Nanobody replacements against a SAM domain-containing protein

The surface this nanobody covers is largely helical, a patch where lysines and glutamates lie beside tryptophan and leucine side chains. It belongs to a SAM domain-containing protein from Cavenderia fasciculata, and the sequence shown may be just one domain. None of these binders has been made or assayed; all structures and outcomes are computed.

Target sequence: MYNAKTITEIASQSDFKRWSAKQVKEWATKEVQVREEYAQMLLDNDVDGESIAVFTEADFSKCGIVVAPAKKLYLAVQQLLIKQQQQQQQSLSHHSSSSRVNILSKATI

Starting nanobody: QVQLQESGGGLVQAGGSLRLSCAASGSISDDYSVTWYRQAPGKQREWVATMFPNGYTSYASSVEGRFTLSRDNAKNTVYLQMNSLKPEDTAVYYCNLDDDDEDYWGQGTQVTVSS

The two are predicted to dock like this:
């Protein structure tokens, strides 16, 4: 049984959906590298991790973010979702590939 | 208030490894990010990697797979393990600690990778 408070478990169970709006802004400026003004619009609209997990590109635009950075943010969230799914599967998988379409890379063998 | 001390830089041959440390002292909240930046002569400062408070780590594409962040909470120290070093990794490496709206910087540590 896993101790939920170890550093290793925290890293393997990190969930961007639990980010605060400040953490979302910081991720947007540092990793996604949108302009500060657009990242600030996320914070001004209280956009937290739960929000970006279900945001469409149009939802980013509703925060006042123009077309290109809105698309960058949307695509970056899709990468967070992929990375999170890969982390969940790495601990258990020795299976040869599967026909599962929703997993692009993966599976540690 | 908060003081940051980088260490672990030096000269290493291509393909080698170094581990940088960013040690924080003073009064900090439990909710901080640590970011490594680097700057080569004549170039703009470049983001390298960030460790977020919740344990999420993020890396620039140029270093992903080669560099790894880790943290020792007892020492308030974040480590950057740099493997498979290339001459392009030569730079002064700076750690930045972002504590709410406060922004603290270390003095930088030189990393030189010879070919």

Residues are numbered sequentially along each chain, not by an antibody scheme. Every replacement is in the binder, and each mutant is built on the running best and compared with it, beginning with the starting nanobody.

Problem: What does Y to W at position 56, in CDR2, do?

Solution: Predicted affinity is lower. The tyrosine rests against target W19 and L80 and hydrogen bonds to target E31. Tryptophan is bulkier and lacks the hydroxyl, but the mutant has no reliable pose to show which difference matters.

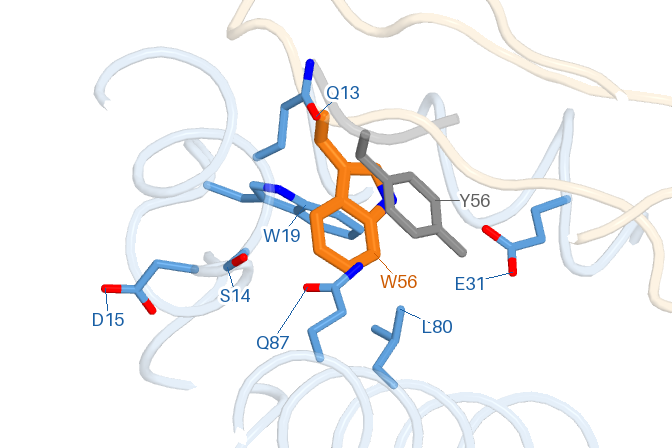
Y to W at position 56, with the old side chain gray, the new one orange and target residues, including W19, E31 and L80, blue. The close-ups each come from a single predicted structure, whose polar contacts are dashed; the text goes by what most predictions agree on, which may be fewer bonds.

Problem: How does Y to R at position 56 fare?

Solution: It gives lower predicted affinity. Arginine could in principle pair with target E31, but it puts a charge where a ring meets the greasy target W19 and L80. The pose is uncertain, so this mismatch is only an inference.

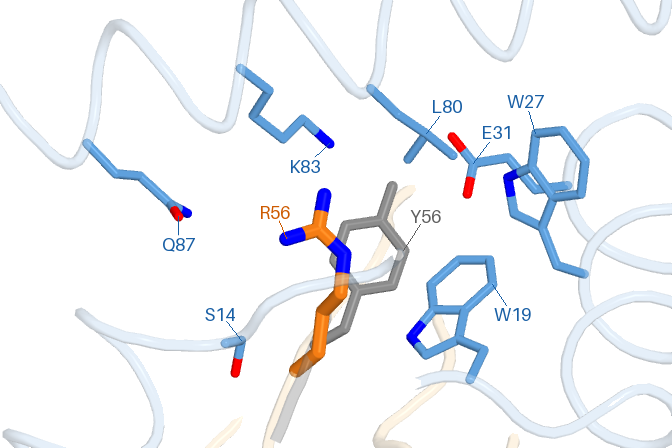
Y to R at position 56, laid onto the earlier pose, near target W19, E31 and L80.

Problem: What follows from D to K at position 101, in CDR3?

Solution: Predicted affinity drops. The aspartate has no steady target contact here and the mutant cannot be placed reliably, so contacts leave the result unexplained. A positive charge may be unwelcome near the target's lysines.

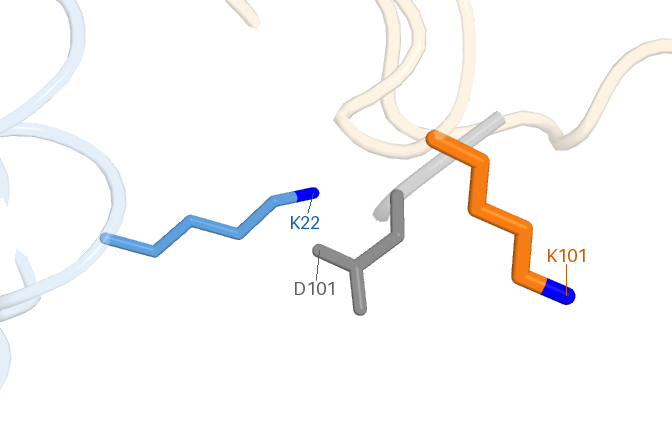
D to K at position 101, with target K22.

Problem: What about P to S at position 53, in CDR2?

Solution: Predicted affinity is higher, and this mutant becomes the running best. Proline makes no lasting contact, whereas serine hydrogen bonds to target E26. It offers a hydroxyl and a backbone NH, both of which proline lacks. The pose also shifts, bringing binder F52 against target K30 and easing binder D98 away from the like charge of target E26.

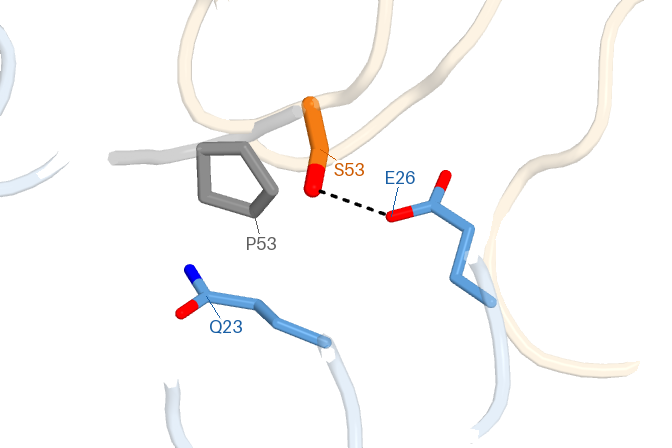
P to S at position 53, with target Q23 and E26.

Problem: How does F to W at position 52, in CDR2, compare?

Solution: Predicted affinity is far lower. Phenylalanine lies against target E26, W27 and K30, and the larger double ring may not fit among them. No dependable pose emerges to confirm this.

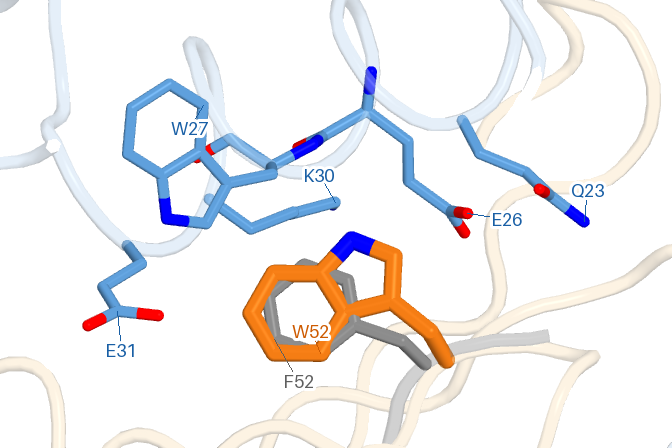
F to W at position 52, laid onto the earlier pose, near target E26, W27 and K30.

Problem: What is the effect of S to D at position 33, in CDR1?

Solution: The mutant has much lower predicted affinity. Serine hydrogen bonds to target E26, and aspartate would set one negative charge against another. Repulsion is a plausible cause, though the binder's placement is unresolved.

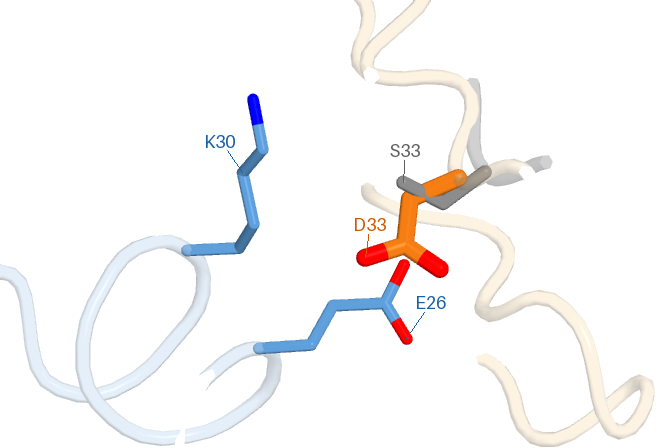
S to D at position 33, laid onto the earlier pose, near target E26 and K30.

Problem: What happens with N to P at position 96, at the base of CDR3?

Solution: Predicted affinity falls. Asparagine hydrogen bonds to target K30, which proline's side chain cannot do, and proline also constrains the backbone. Without a trustworthy pose, either could be responsible.

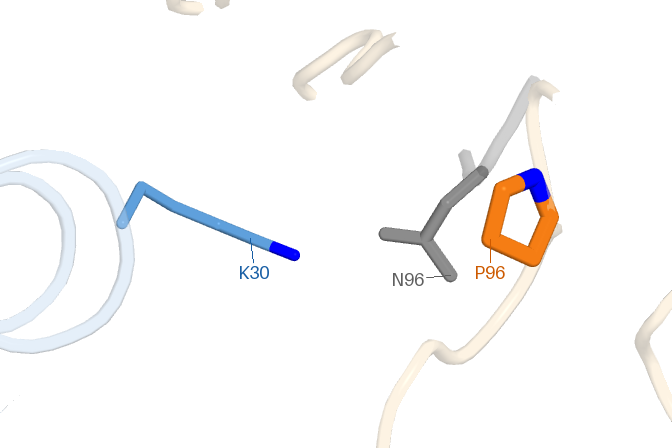
N to P at position 96, laid onto the earlier pose, near target K30.

Problem: Where does F to L at position 52 lead?

Solution: It leads to lower predicted affinity. Leucine keeps the contacts with target E26 and W27 and trades target K30 for W19, while binder D103 gains a salt bridge to K30. These contacts do not clearly explain the loss, though the branched shape may fit less closely.

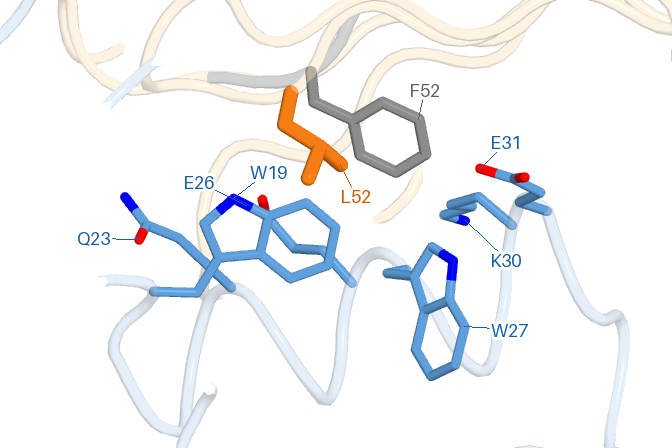
F to L at position 52, with target W19, E26, W27 and K30.

Problem: How does N to Y at position 54, in CDR2, turn out?

Solution: Predicted affinity ends up lower. Asparagine sits against target Q23, in a spot that may be too tight for a ring. The mutant's pose is too uncertain to say more.

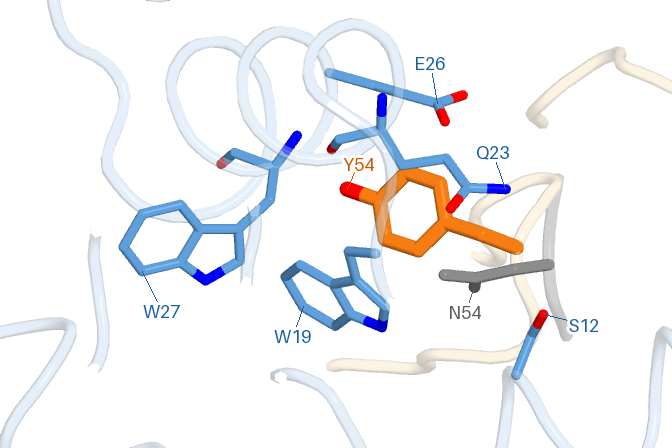
N to Y at position 54, laid onto the earlier pose, near target W19, Q23 and E26.

Problem: What comes of F to M at position 52?

Solution: Predicted affinity rises, and methionine is carried forward with S53. It keeps target E26 and W27, gives up K30, and reaches W19 and Q23. Leucine also reaches W19, so that contact alone is not enough. A flexible, unbranched, nonpolar chain probably follows this surface better than a ring or a branch.

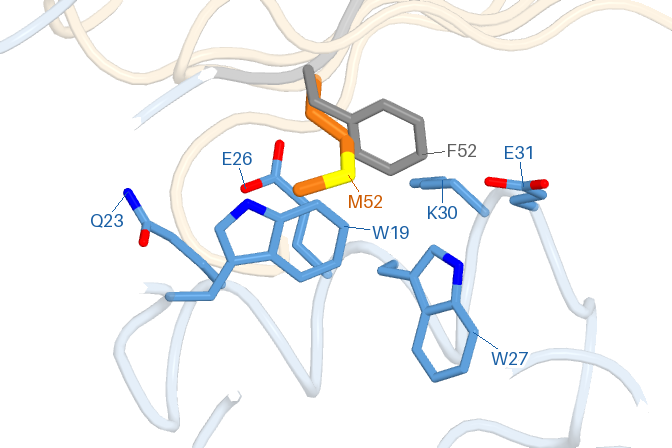
F to M at position 52, with target W19, Q23, E26 and W27.

Problem: With M52 and S53 present, what does Y to W at position 56 do?

Solution: Predicted affinity is again lower. This time there is a pose to read: tryptophan retains target W19 and L80 and adds S14 and K83, but loses the hydrogen bond to target E31. Touching more residues does not guarantee a better fit.

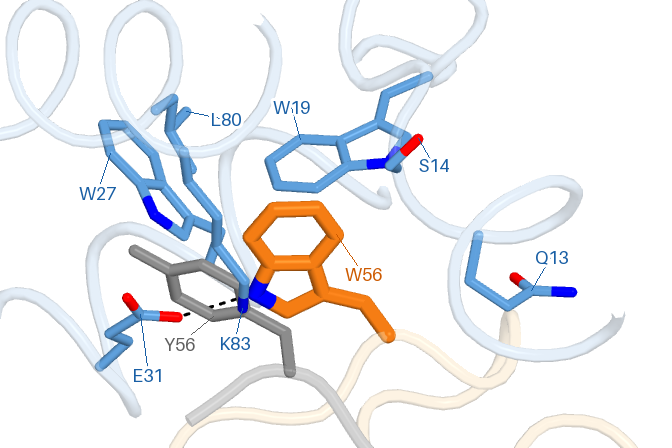
Y to W at position 56, with target S14, W19, E31, L80 and K83.

Problem: How does M to K at position 52 compare?

Solution: Predicted affinity is much lower, and no convincing pose is found. Lysine is also long and flexible, but it would carry a charge into methionine's place against target W19 and W27, close to target K30. The site seems to need a nonpolar tip.

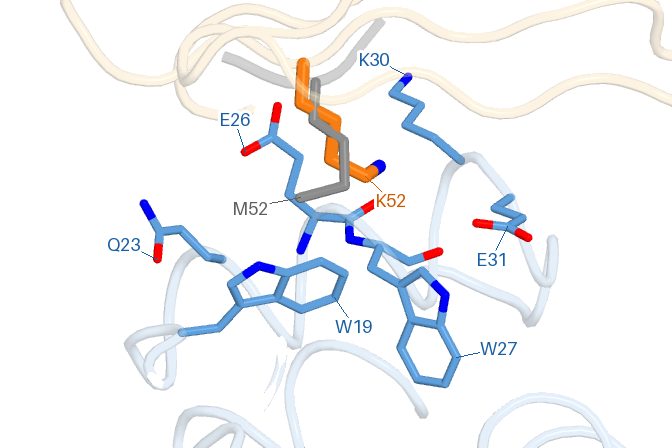
M to K at position 52, laid onto the earlier pose, near target W19, E26, W27 and K30.

Problem: What does S to Y at position 33 bring?

Solution: It brings far lower predicted affinity. Serine by now only grazes target E26 and K30. Tyrosine leans on K30, but the pose shifts: binder S53 loses both hydrogen bonds to E26, and binder N54 leaves target Q23. Taken with the aspartate result, this suggests a position for something small and neutral.

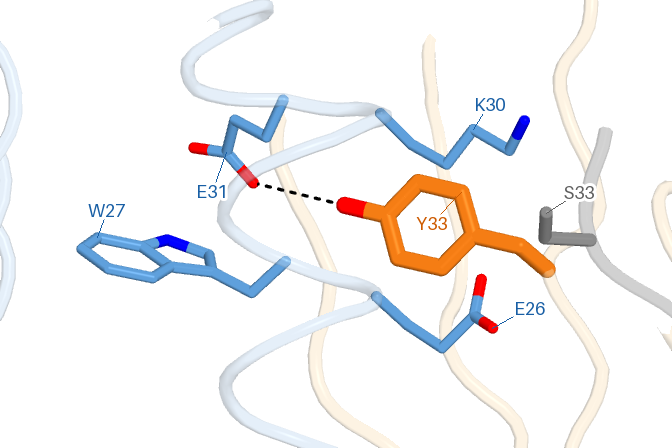
S to Y at position 33, with target E26 and K30.

Problem: What is the result of Y to I at position 56?

Solution: Predicted affinity falls steeply. Isoleucine only brushes target Q13 and W19, giving up tyrosine's packing and hydrogen bond. In the shifted pose, binder M52 loses target E26. Binder Y37 gains a hydrogen bond to the backbone of target K30 and binder E64 a salt bridge to target K83, but these apparently cannot make up for the missing ring.

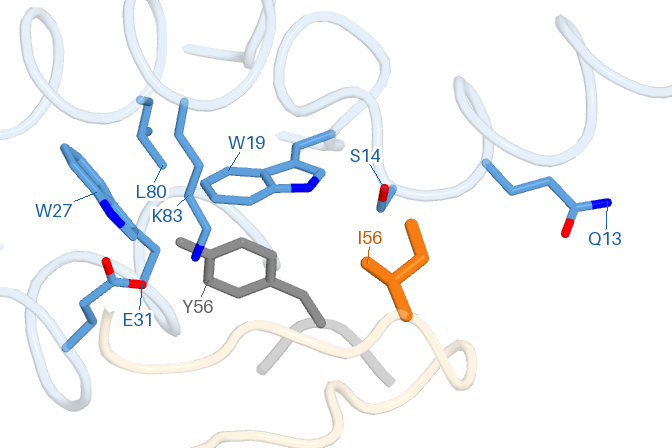
Y to I at position 56, with target Q13, W19, E31 and L80.

Problem: How does D to E at position 98, in CDR3, fare?

Solution: Predicted affinity is about the same, and aspartate stays. Both acids form a salt bridge with target K30, though the longer glutamate stops packing against it and approaches the like charge of target E26. Binder S53 and N54 also lose their contacts with target E26 and Q23. Why these losses cost so little is unclear.

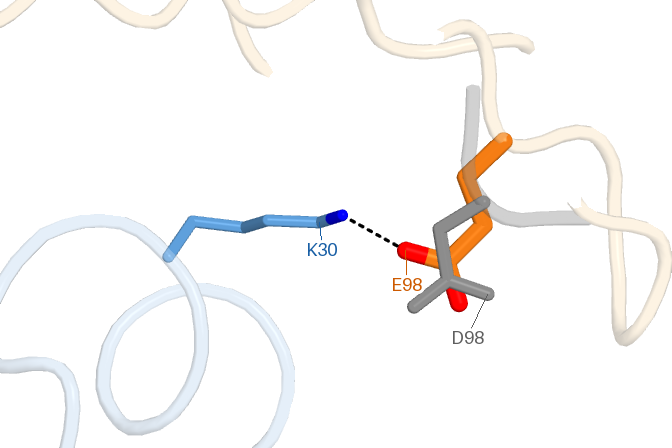
D to E at position 98, with target K30.

Problem: What happens with Y to F at position 56?

Solution: The mutant has higher predicted affinity and becomes the running best. The ring gives up target E31 and L80 and lies against target R18 and W19. As the pose shifts, binder T35 meets target K30, binder Y37 touches target Q33 and hydrogen bonds to the K30 backbone, and binder M52 leaves target E26. The hydroxyl is thus dispensable, and a single aromatic ring appears to suit W19 best.

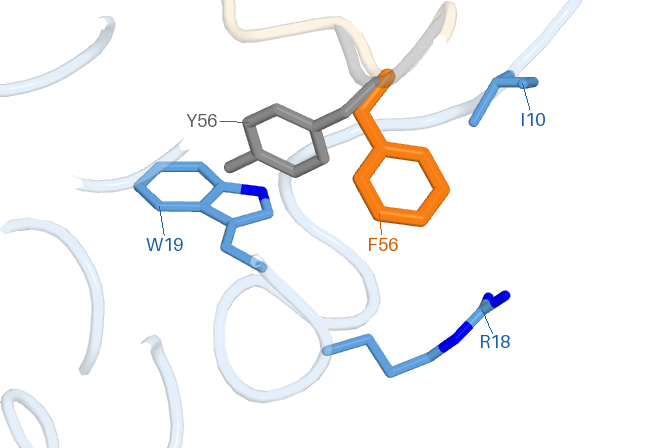
Y to F at position 56, with the old binder laid onto the new pose, near target I10, R18 and W19.

Problem: What does D to Q at position 101 do?

Solution: Predicted affinity hardly changes, so aspartate is kept. It now forms a salt bridge with target K25 but also touches the like-charged target E36, and glutamine drops both. Binder D31 and D100 gain salt bridges to target K22, with D100 also nearing target E26. Attractions and repulsions may roughly cancel.

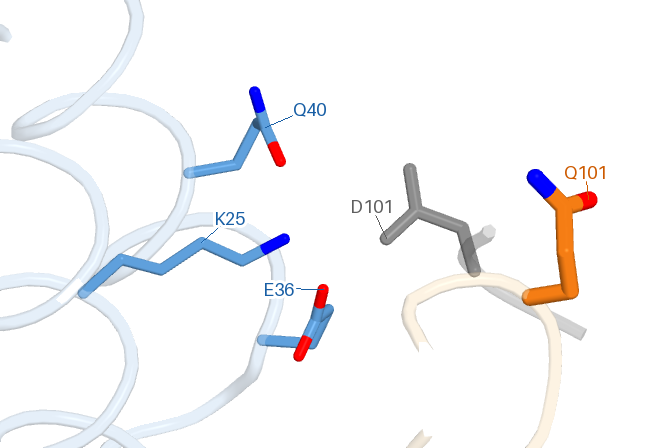
D to Q at position 101, with target K25, E36 and Q40.

Problem: What follows from S to R at position 58, in CDR2?

Solution: Predicted affinity is higher, and arginine is kept. Serine's hydrogen bond to target E31 becomes a salt bridge, and the long side chain lies against target W19. These gains seem to outweigh the nearby positive charge of target K83 and the loss of hydrogen bonds from binder N54, the Y59 backbone and E64 to target Q23, K83 and Q87, respectively.

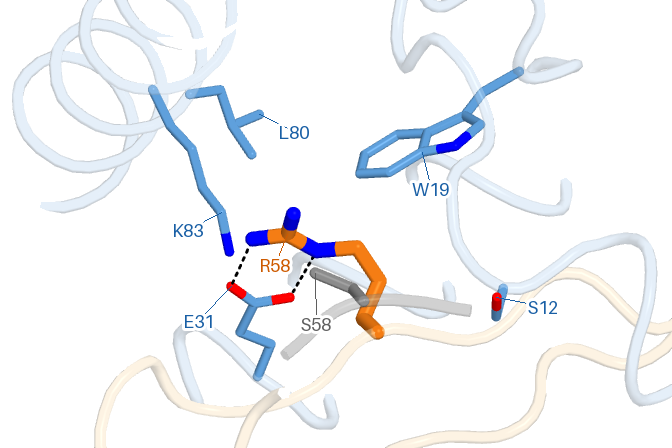
S to R at position 58, with target W19, E31 and K83.

The best design overall carries P to S at position 53, F to M at position 52, Y to F at position 56 and S to R at position 58. Its predicted affinity is far higher than the starting nanobody's, and its modelled interface is confident.

Final nanobody: QVQLQESGGGLVQAGGSLRLSCAASGSISDDYSVTWYRQAPGKQREWVATMMSNGFTRYASSVEGRFTLSRDNAKNTVYLQMNSLKPEDTAVYYCNLDDDDEDYWGQGTQVTVSS

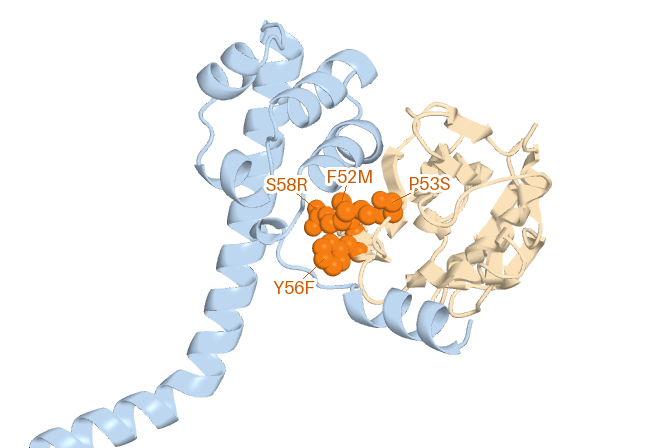
The final complex, with the target pale blue, the binder pale orange and the side chains that differ from the start as orange spheres.

The predictions favor a binder whose CDR2 gathers around target W19. Position 52 does best with flexible, nonpolar methionine, which also reaches target Q23 and W27. Position 56 prefers a plain phenyl ring, finally resting on target A11 and W19, and position 58 suits an arginine that lies along W19 and pairs with target E31. Serine at position 53 supplies hydrogen bonds to target Q23 and E26, with binder N54 alongside.

Target K30 is the other focus, held by binder T35, Y37, N96, D98 and D103, and either acid serves at position 98. Binder W47 against target E31 and binder E64 paired with target K83 add framework support, although several of these supporting positions are never varied.

The predictions disfavor bulk or negative charge at position 33; tryptophan, leucine or lysine at 52; tyrosine at 54; tryptophan, arginine or isoleucine at 56; proline at 53 or 96; and lysine at 101, where glutamine is tolerated. Above all, they favor closely fitting side chains on the target's tryptophans, with matching polar and charged groups around them.